Changing a minibinder against a Vibrio DUF5329 protein

The target is a DUF5329 domain-containing protein from Vibrio: MKKFIGLLLLVSTMSDASPTSDQEITALLNVLQHSDCQFERSGTWYSGERAAAHLQDKWDYAKDEIDSSETFIRKIATGSWLTGSSYHVKCDQTMTTSAQWLNTQLQQLRTSQQSSPADSLQ

The starting binder has 69 residues: DEEEAEEEDRELFEKLRKELKELFEKFEKKMKEAPEDEEEAEEAIEEFTFELDKILILFALKVENFASQ

Co-folded model of the target and the binder:
Amino acid sequence: MKKFIGLLLLVSTMSDASPTSDQEITALLNVLQHSDCQFERSGTWYSGERAAAHLQDKWDYAKDEIDSSETFIRKIATGSWLTGSSYHVKCDQTMTTSAQWLNTQLQQLRTSQQSSPADSLQ
Amino acid sequence: DEEEAEEEDRELFEKLRKELKELFEKFEKKMKEAPEDEEEAEEAIEEFTFELDKILILFALKVENFASQ
């Protein structure tokens, strides 16, 4: 019986223990897609579904260069590099920048994942 | 290592230059083909600005990642 086969299986299962930045960014886009907030880009307001699609497109194009959720927020979701304008979010009469809103969501996701036993399988 | 990293950077910048050229050619073609339809012209401008923004983001990210080495 070859021990190397057993070791390979163990390494495989260990690699699923922590979320990657890709998993966090996907979760952020899902939160955005299903939000009831309004999202502003260059003077036009969009639903969460439309805003998520725009950010997904930008992320897909630059994915190989994005190595953290923080870089995604700062470089993809903050605003337009062409115009230099920031994106905004308005929820229940409260307006913030897209970066501020997404950073809040990111911290909420990380707190939720720490309290979820699925990620810390026993 | 250094030679491989330099080749990868050269390939990326050549790809971005080609994509930018193709984007401008596509935009010029659309504007030429839709001169009288204001709605089509606005759509072409919106597509152009969105695609250009994506190219600029990738370029800026690559420059930043290179500079952080």
């Amino acid at each position: 019986m070859k021990k190397f086969i057993g070791l390979l299986l163990l390494v495989s299962t260990m690699s699923d223990a922590s979320p990657t930045s890709d998993q966090e960014i996907t979760a952020l886009l899902n939160v955005l897609q299903h939000s009831d907030c309004q999202f502003e880009r260059s003077g036009t307001w969009y639903s969460g579904e439309r805003a998520a699609a725009h950010l997904q497109d930008k992320w897909d194009y630059a994915k190989d260069e994005i190595d953290s959720s923080e870089t995604f927020i700062r470089k993809i979701a903050t605003g337009s590099w062409l115009t230099g304008s920031s994106y905004h979010v308005k929820c229940d009469q409260t307006m913030t920048t897209s970066a501020q809103w997404l950073n809040t969501q990111l911290q909420q996701l990380r707190t939720s994942q720490q309290s979820s036993p699925a990620d810390s399988l026993q | 290592d250094e030679e491989e990293a330099e080749e990868e950077d050269r390939e990326l910048f050549e790809k971005l230059r080609k994509e930018l050229k193709e984007l401008f050619e596509k935009f010029e073609k659309k504007m030429k083909e839709a001169p009288e339809d204001e709605e089509e012209a606005e759509e072409a401008i919106e597509e152009f600005t969105f695609e250009l923004d994506k190219i600029l983001i990738l370029f800026a990210l690559k420059v930043e990642n290179f500079a952080s080495q």

The site combines target helices, carrying H54, D57, K58, Y61, E65 and K75, with a loop carrying S80, W81 and L82. The binder meets it mainly through its second helix. All structures here are modelled, so read every effect on binding as a prediction, not a measurement.

Each mutant is built on and compared with the incumbent, the best design so far. Residues belong to the binder unless assigned to the target.

The first mutant combines T49->I, K62->Y and E64->A. T49 rests on target L82, while K62 forms a salt bridge with target E65, and E64 with target R74 and K75. The combination is predicted to be damaging. No reliable pose emerges, though losing the charge pairs is a plausible cause.

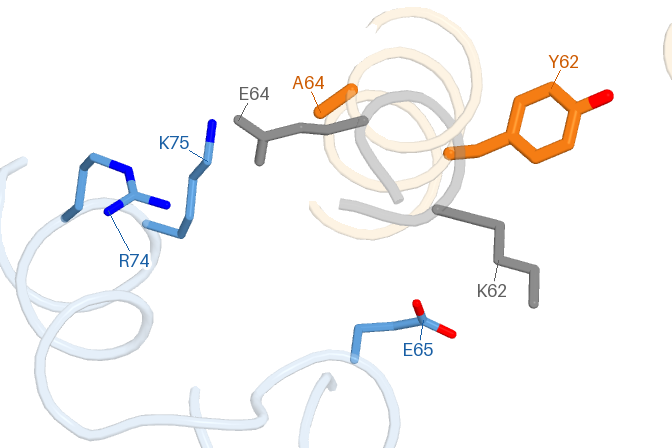
E64->A and K62->Y beside target E65, R74 and K75, with old side chains gray, new ones orange and target residues blue. In every panel, a dashed line is a polar contact in that particular model; the discussion ignores those that don't recur across predictions.

A60->G removes a methyl group lying against target W81. The modelled interface improves, and this mutant becomes the incumbent. Glycine only grazes the ring, but L61 now reaches it, and K54 settles against target D57. Although some other contacts lapse, the extra room may let the helix seat better.

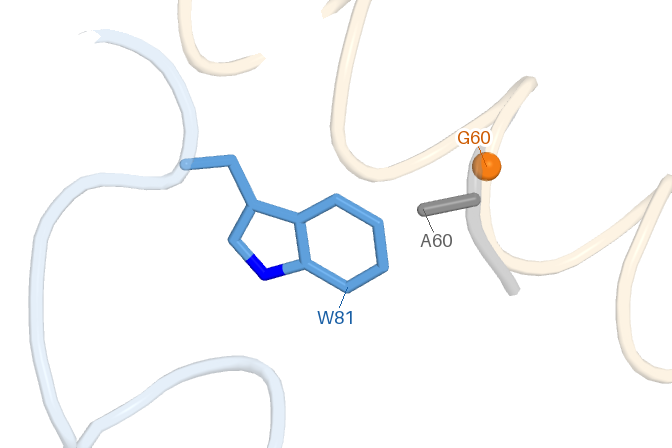
A60->G beside target W81.

L56->V shortens a side chain touching target W81 and L82. The change is predicted to be tolerated, without gain, and is not kept. Valine retains only target W81, while D53 picks up packing against target L82, perhaps compensating.

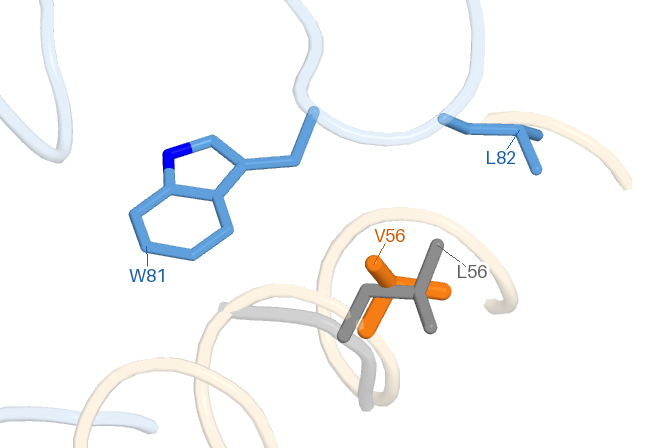
L56->V beside target W81 and L82.

Next come L52->W, D53->V and L56->M. Both leucines lie against the target loop. D53 pairs with target K58 and hydrogen-bonds to target S80 and the backbone of target W81 and L82. The modelled interface deteriorates sharply, leaving the binder's placement uncertain. Valine cannot make those polar bonds, a likely problem, though the bulky tryptophan could also contribute.

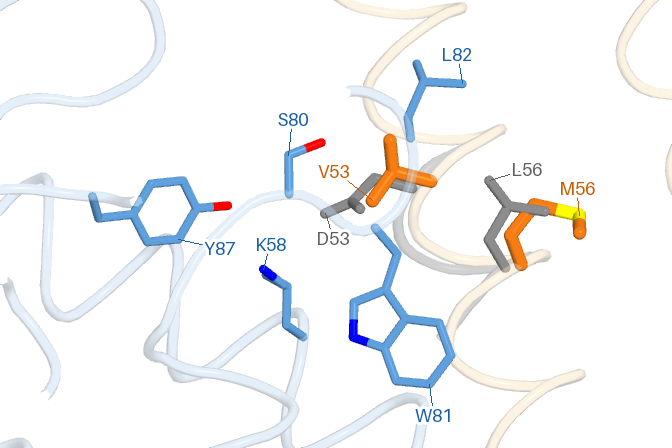
D53->V and L56->M, overlaid on the incumbent's pose, with target K58, S80, W81 and L82.

N65->I replaces an amide that hydrogen-bonds to both the side chain and backbone of target E65. This single change is predicted to be severely damaging. There is no dependable pose to inspect, but isoleucine's side chain cannot hydrogen-bond, suggesting that the amide anchors this end of the helix.

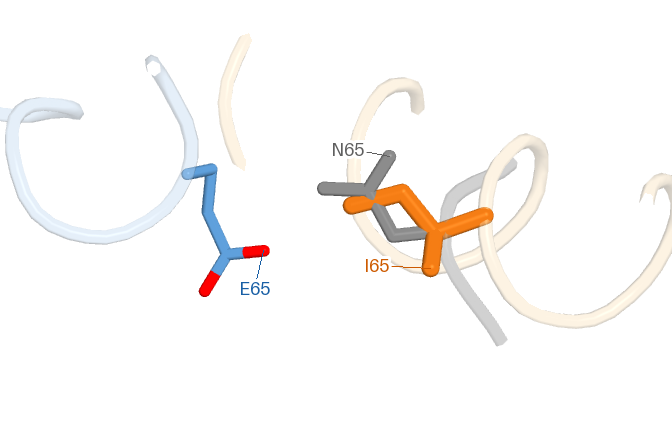
N65->I beside target E65.

F50->D, K54->L and I55->P arrive together. F50 covers target H54, D57 and K58; K54 lies along target K58 and Y61 and pairs with target D57; I55 brushes target Y61. The modelled interface deteriorates greatly, with no convincing placement. Proline may disrupt the helix, and aspartate may repel target D57.

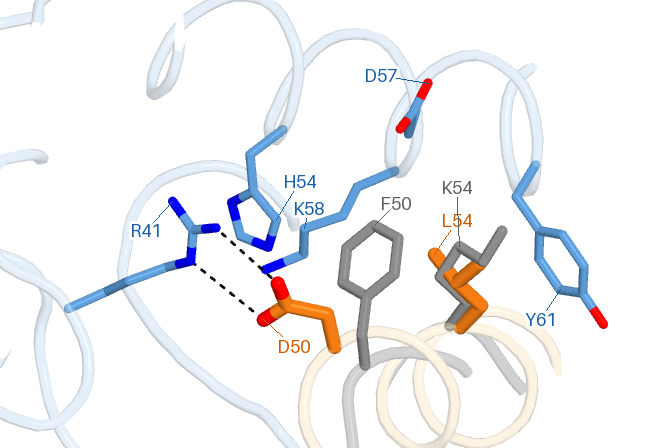
K54->L and F50->D near target H54, D57, K58 and Y61.

Another mutant carries K21->R, L56->V and I57->M. K21 has no lasting target contact, L56 touches target W81 and L82, and I57 sits among target K58, I76 and W81. The set is predicted to be strongly advantageous, and all three changes enter the incumbent. M57 touches target K58 and W81, V56 keeps target W81, and R21 remains unengaged. Flexible methionine may fit better, since V56 alone made little difference, but the contacts do not explain the gain, and R21 could share the credit.

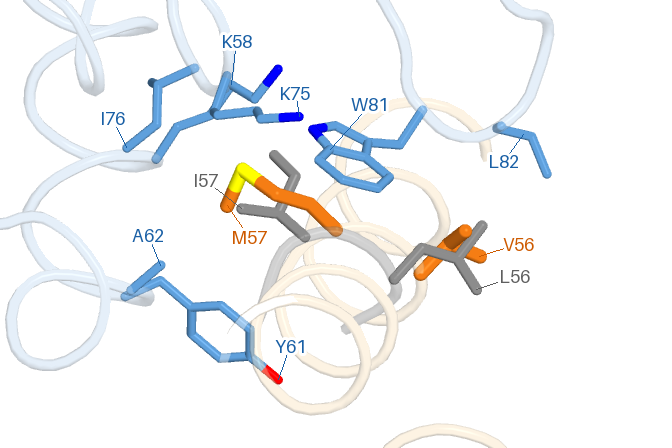
I57->M and L56->V among target K58, I76, W81 and L82.

D53->G, L58->N and E64->Q alter the aspartate bonded to the target loop, a leucine against target Y61 and A62, and a glutamate paired with target K75. Heavy damage is predicted, and the pose is unresolved. Glycine erases the aspartate's bonding group and favors helices poorly, although lost packing and charge at the other positions may matter too.

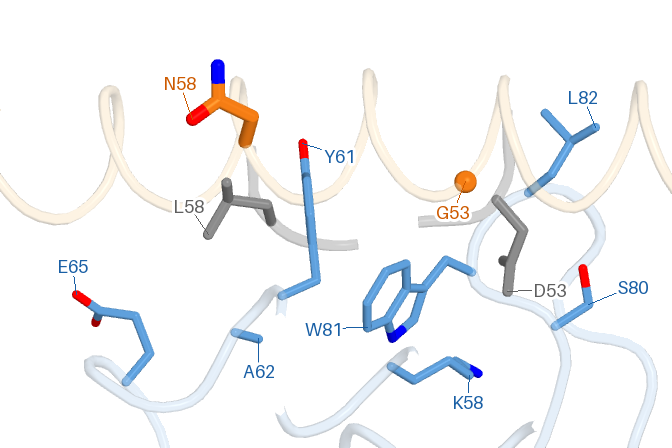
D53->G and L58->N near target K58, Y61, A62, S80, W81 and L82.

In the mutant with L52->Y, K54->W and M57->L, the outgoing leucine touches target L82, the lysine target D57, K58 and Y61, and the methionine target K58 and W81. The modelled interface deteriorates markedly. Without a trustworthy pose, crowding by the larger aromatic rings is only a guess.

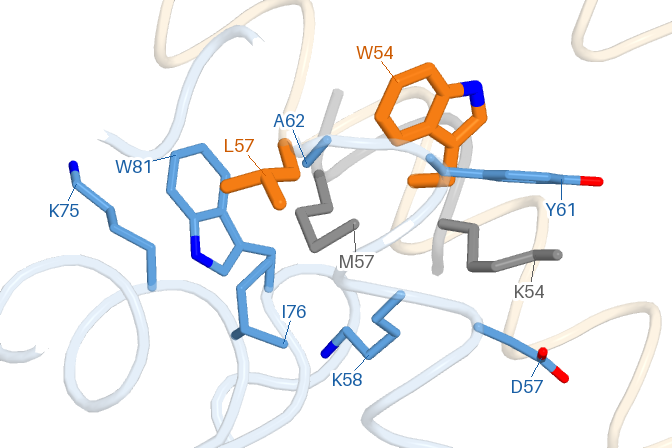
K54->W and M57->L near target D57, K58, Y61 and W81.

F50->Q, L58->M and L61->D change hydrophobic residues: F50 on target H54 and D57, L58 on target Y61 and A62, and L61 on target E65, K75 and W81. Together they are predicted to be very damaging. Q50 keeps only target H54, and M58 only target Y61. D61 pairs with target K75 but sits near negatively charged target E65, while E64 loses its salt bridge and N65 its backbone bond. Repulsion and thinner packing probably outweigh the new pairing.

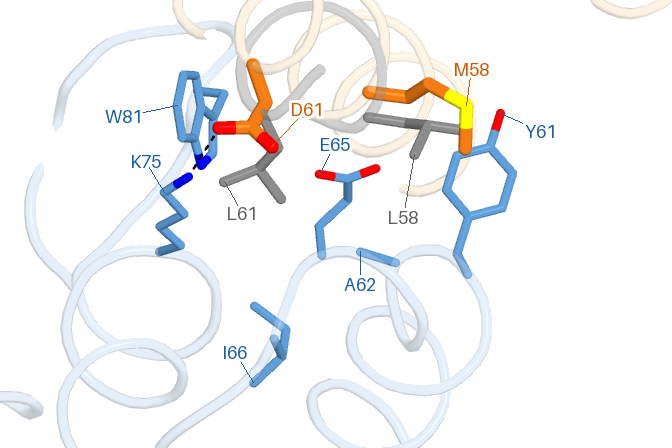
L61->D and L58->M near target Y61, A62, E65, K75 and W81.

K54->L now appears alone, replacing the lysine that pairs with target D57 and lies along target K58 and Y61. The modelled interface holds steady, and the incumbent stays. Leucine preserves the packing on target K58 and Y61, suggesting that a hydrocarbon chain can serve here without the charge.

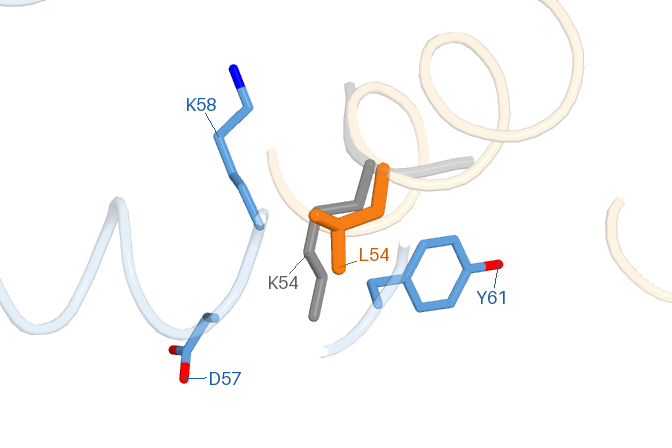
K54->L beside target D57, K58 and Y61.

E19->W, E46->F and K62->H replace polar partners: E19 hydrogen-bonds to target Y61, E46 to target Y46, and K62 pairs with target E65. This mutant is predicted to be highly damaging and has no well-defined pose. Added bulk or lost polar bonds could be responsible.

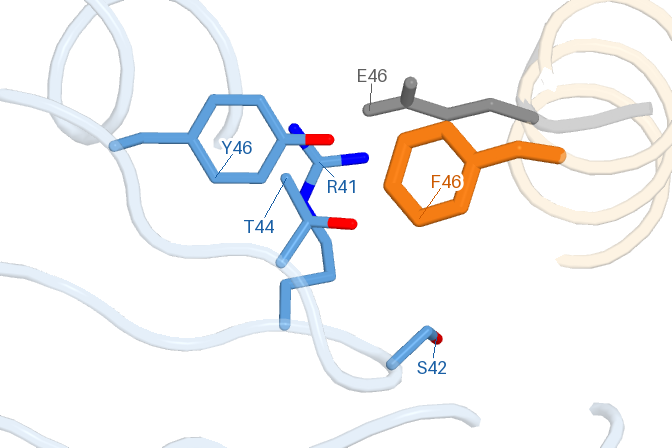
E46->F, overlaid on the incumbent's pose, with target R41, S42, T44 and Y46.

E46->M changes only the glutamate bonded to target Y46. It is predicted to be tolerated, leaving the incumbent in place. Methionine rests on target T44 instead, so that hydrogen bond appears replaceable.

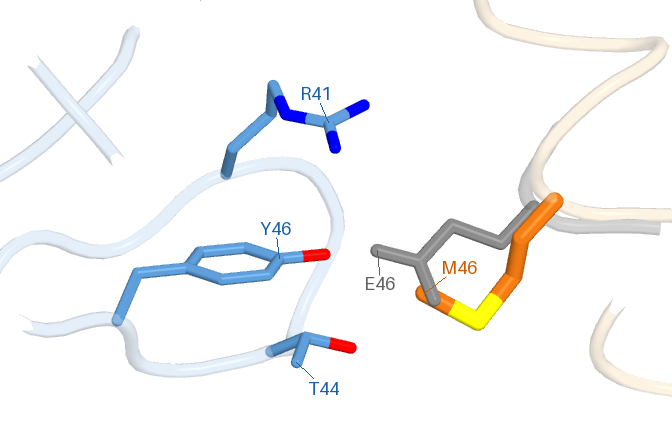
E46->M near target R41, T44 and Y46.

F50->A, K62->A and E64->A trim the ring on target H54 and D57 and the charged partners of target E65 and K75. The modelled interface deteriorates. None of the alanines holds a target contact, so they are probably too short, though their individual costs cannot be separated.

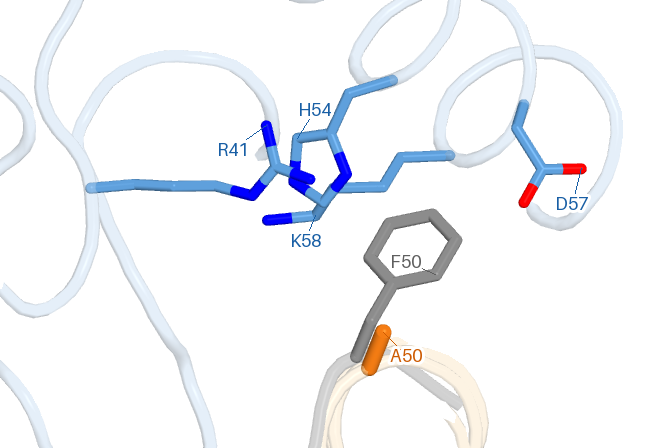
F50->A near target H54, D57 and K58.

G60->D adds a charged side chain where glycine skims target W81. The change is predicted to be damaging. Aspartate pairs with target K75 and touches target W81, but L61 loses its contact with that ring. L61 also lacks this contact with alanine at 60, suggesting that a side chain here obstructs more useful packing.

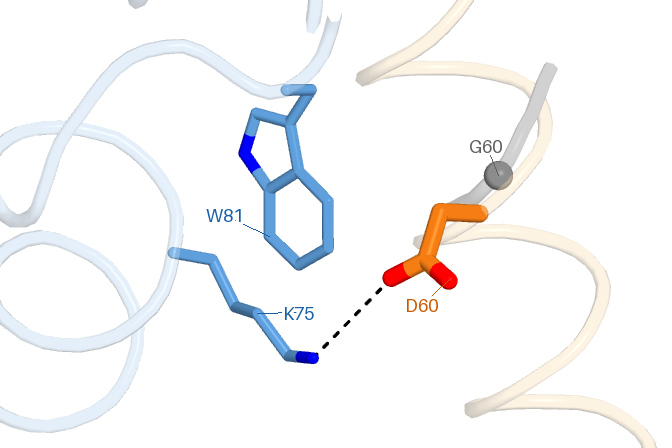
G60->D beside target K75 and W81.

A5->F, D9->L and E19->S all fall in the first helix. Of the old residues, only E19 engages the target, hydrogen-bonding to its Y61. The modelled interface improves, making this the incumbent. S19 scarcely reaches target Y61, and F5 and L9 make no persistent target contact. The contacts leave the gain unexplained; an effect on the binder's own fold is possible.

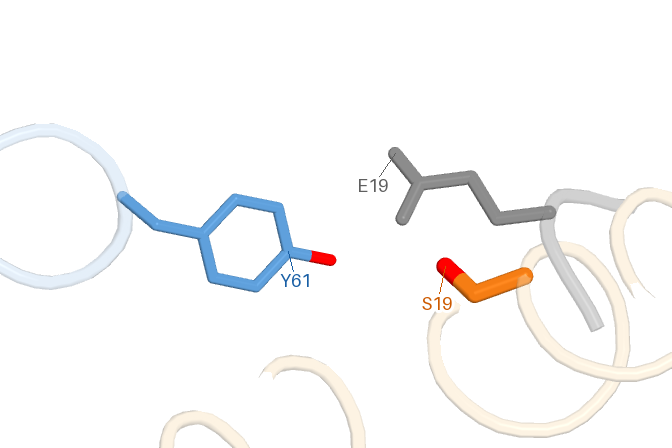
E19->S beside target Y61.

F24->L, F50->H and K54->L follow. F24 has no regular target partner, F50 covers target H54, D57 and K58, and K54 spans target D57, K58 and Y61. The modelled interface is about as good as before, so the changes are not kept. H50 hydrogen-bonds to target D57, L54 lies on target K58 and Y61, and M57 gains target Y61 and I76. These contacts may offset the lost phenyl packing.

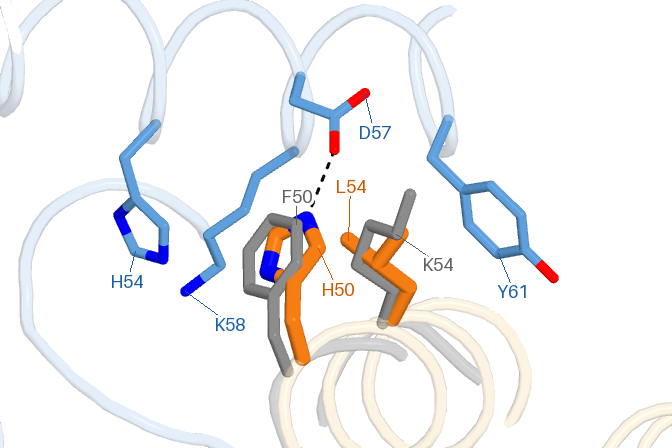
K54->L and F50->H near target H54, D57, K58 and Y61.

The best design carries A5->F, D9->L, E19->S, K21->R, L56->V, I57->M and A60->G. Its interface is confidently modelled and predicted to be far better than the starting one: DEEEFEEELRELFEKLRKSLRELFEKFEKKMKEAPEDEEEAEEAIEEFTFELDKIVMLFGLKVENFASQ

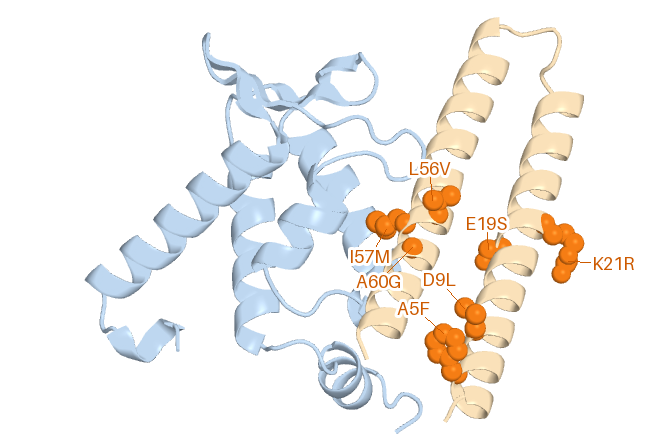
The final complex, with the target pale blue, the binder pale orange and side chains that differ from the start as orange spheres.

Against this target, the predictions favor a helix combining hydrophobic packing with polar anchors. L52, V56, M57 and L61 cover target W81 and L82, L58 meets target Y61 and A62, and F50 lies over target H54, D57 and K58. Glycine is the preferred residue of those tried at 60, apparently leaving room for the target tryptophan. The polar anchors are aspartate at 53 for target K58 and the loop, asparagine at 65 and lysine at 62 for target E65, and glutamate at 64 for target K75. Of these anchors, only N65 is tested alone.

Position 46 accepts methionine, 54 accepts leucine, and 50 accepts histidine in one combination. The predictions disfavor isoleucine at 65 and aspartate at 60. Combined changes also argue, less directly, against removing D53, putting proline inside the helix, or placing acidic side chains beside target D57 and E65.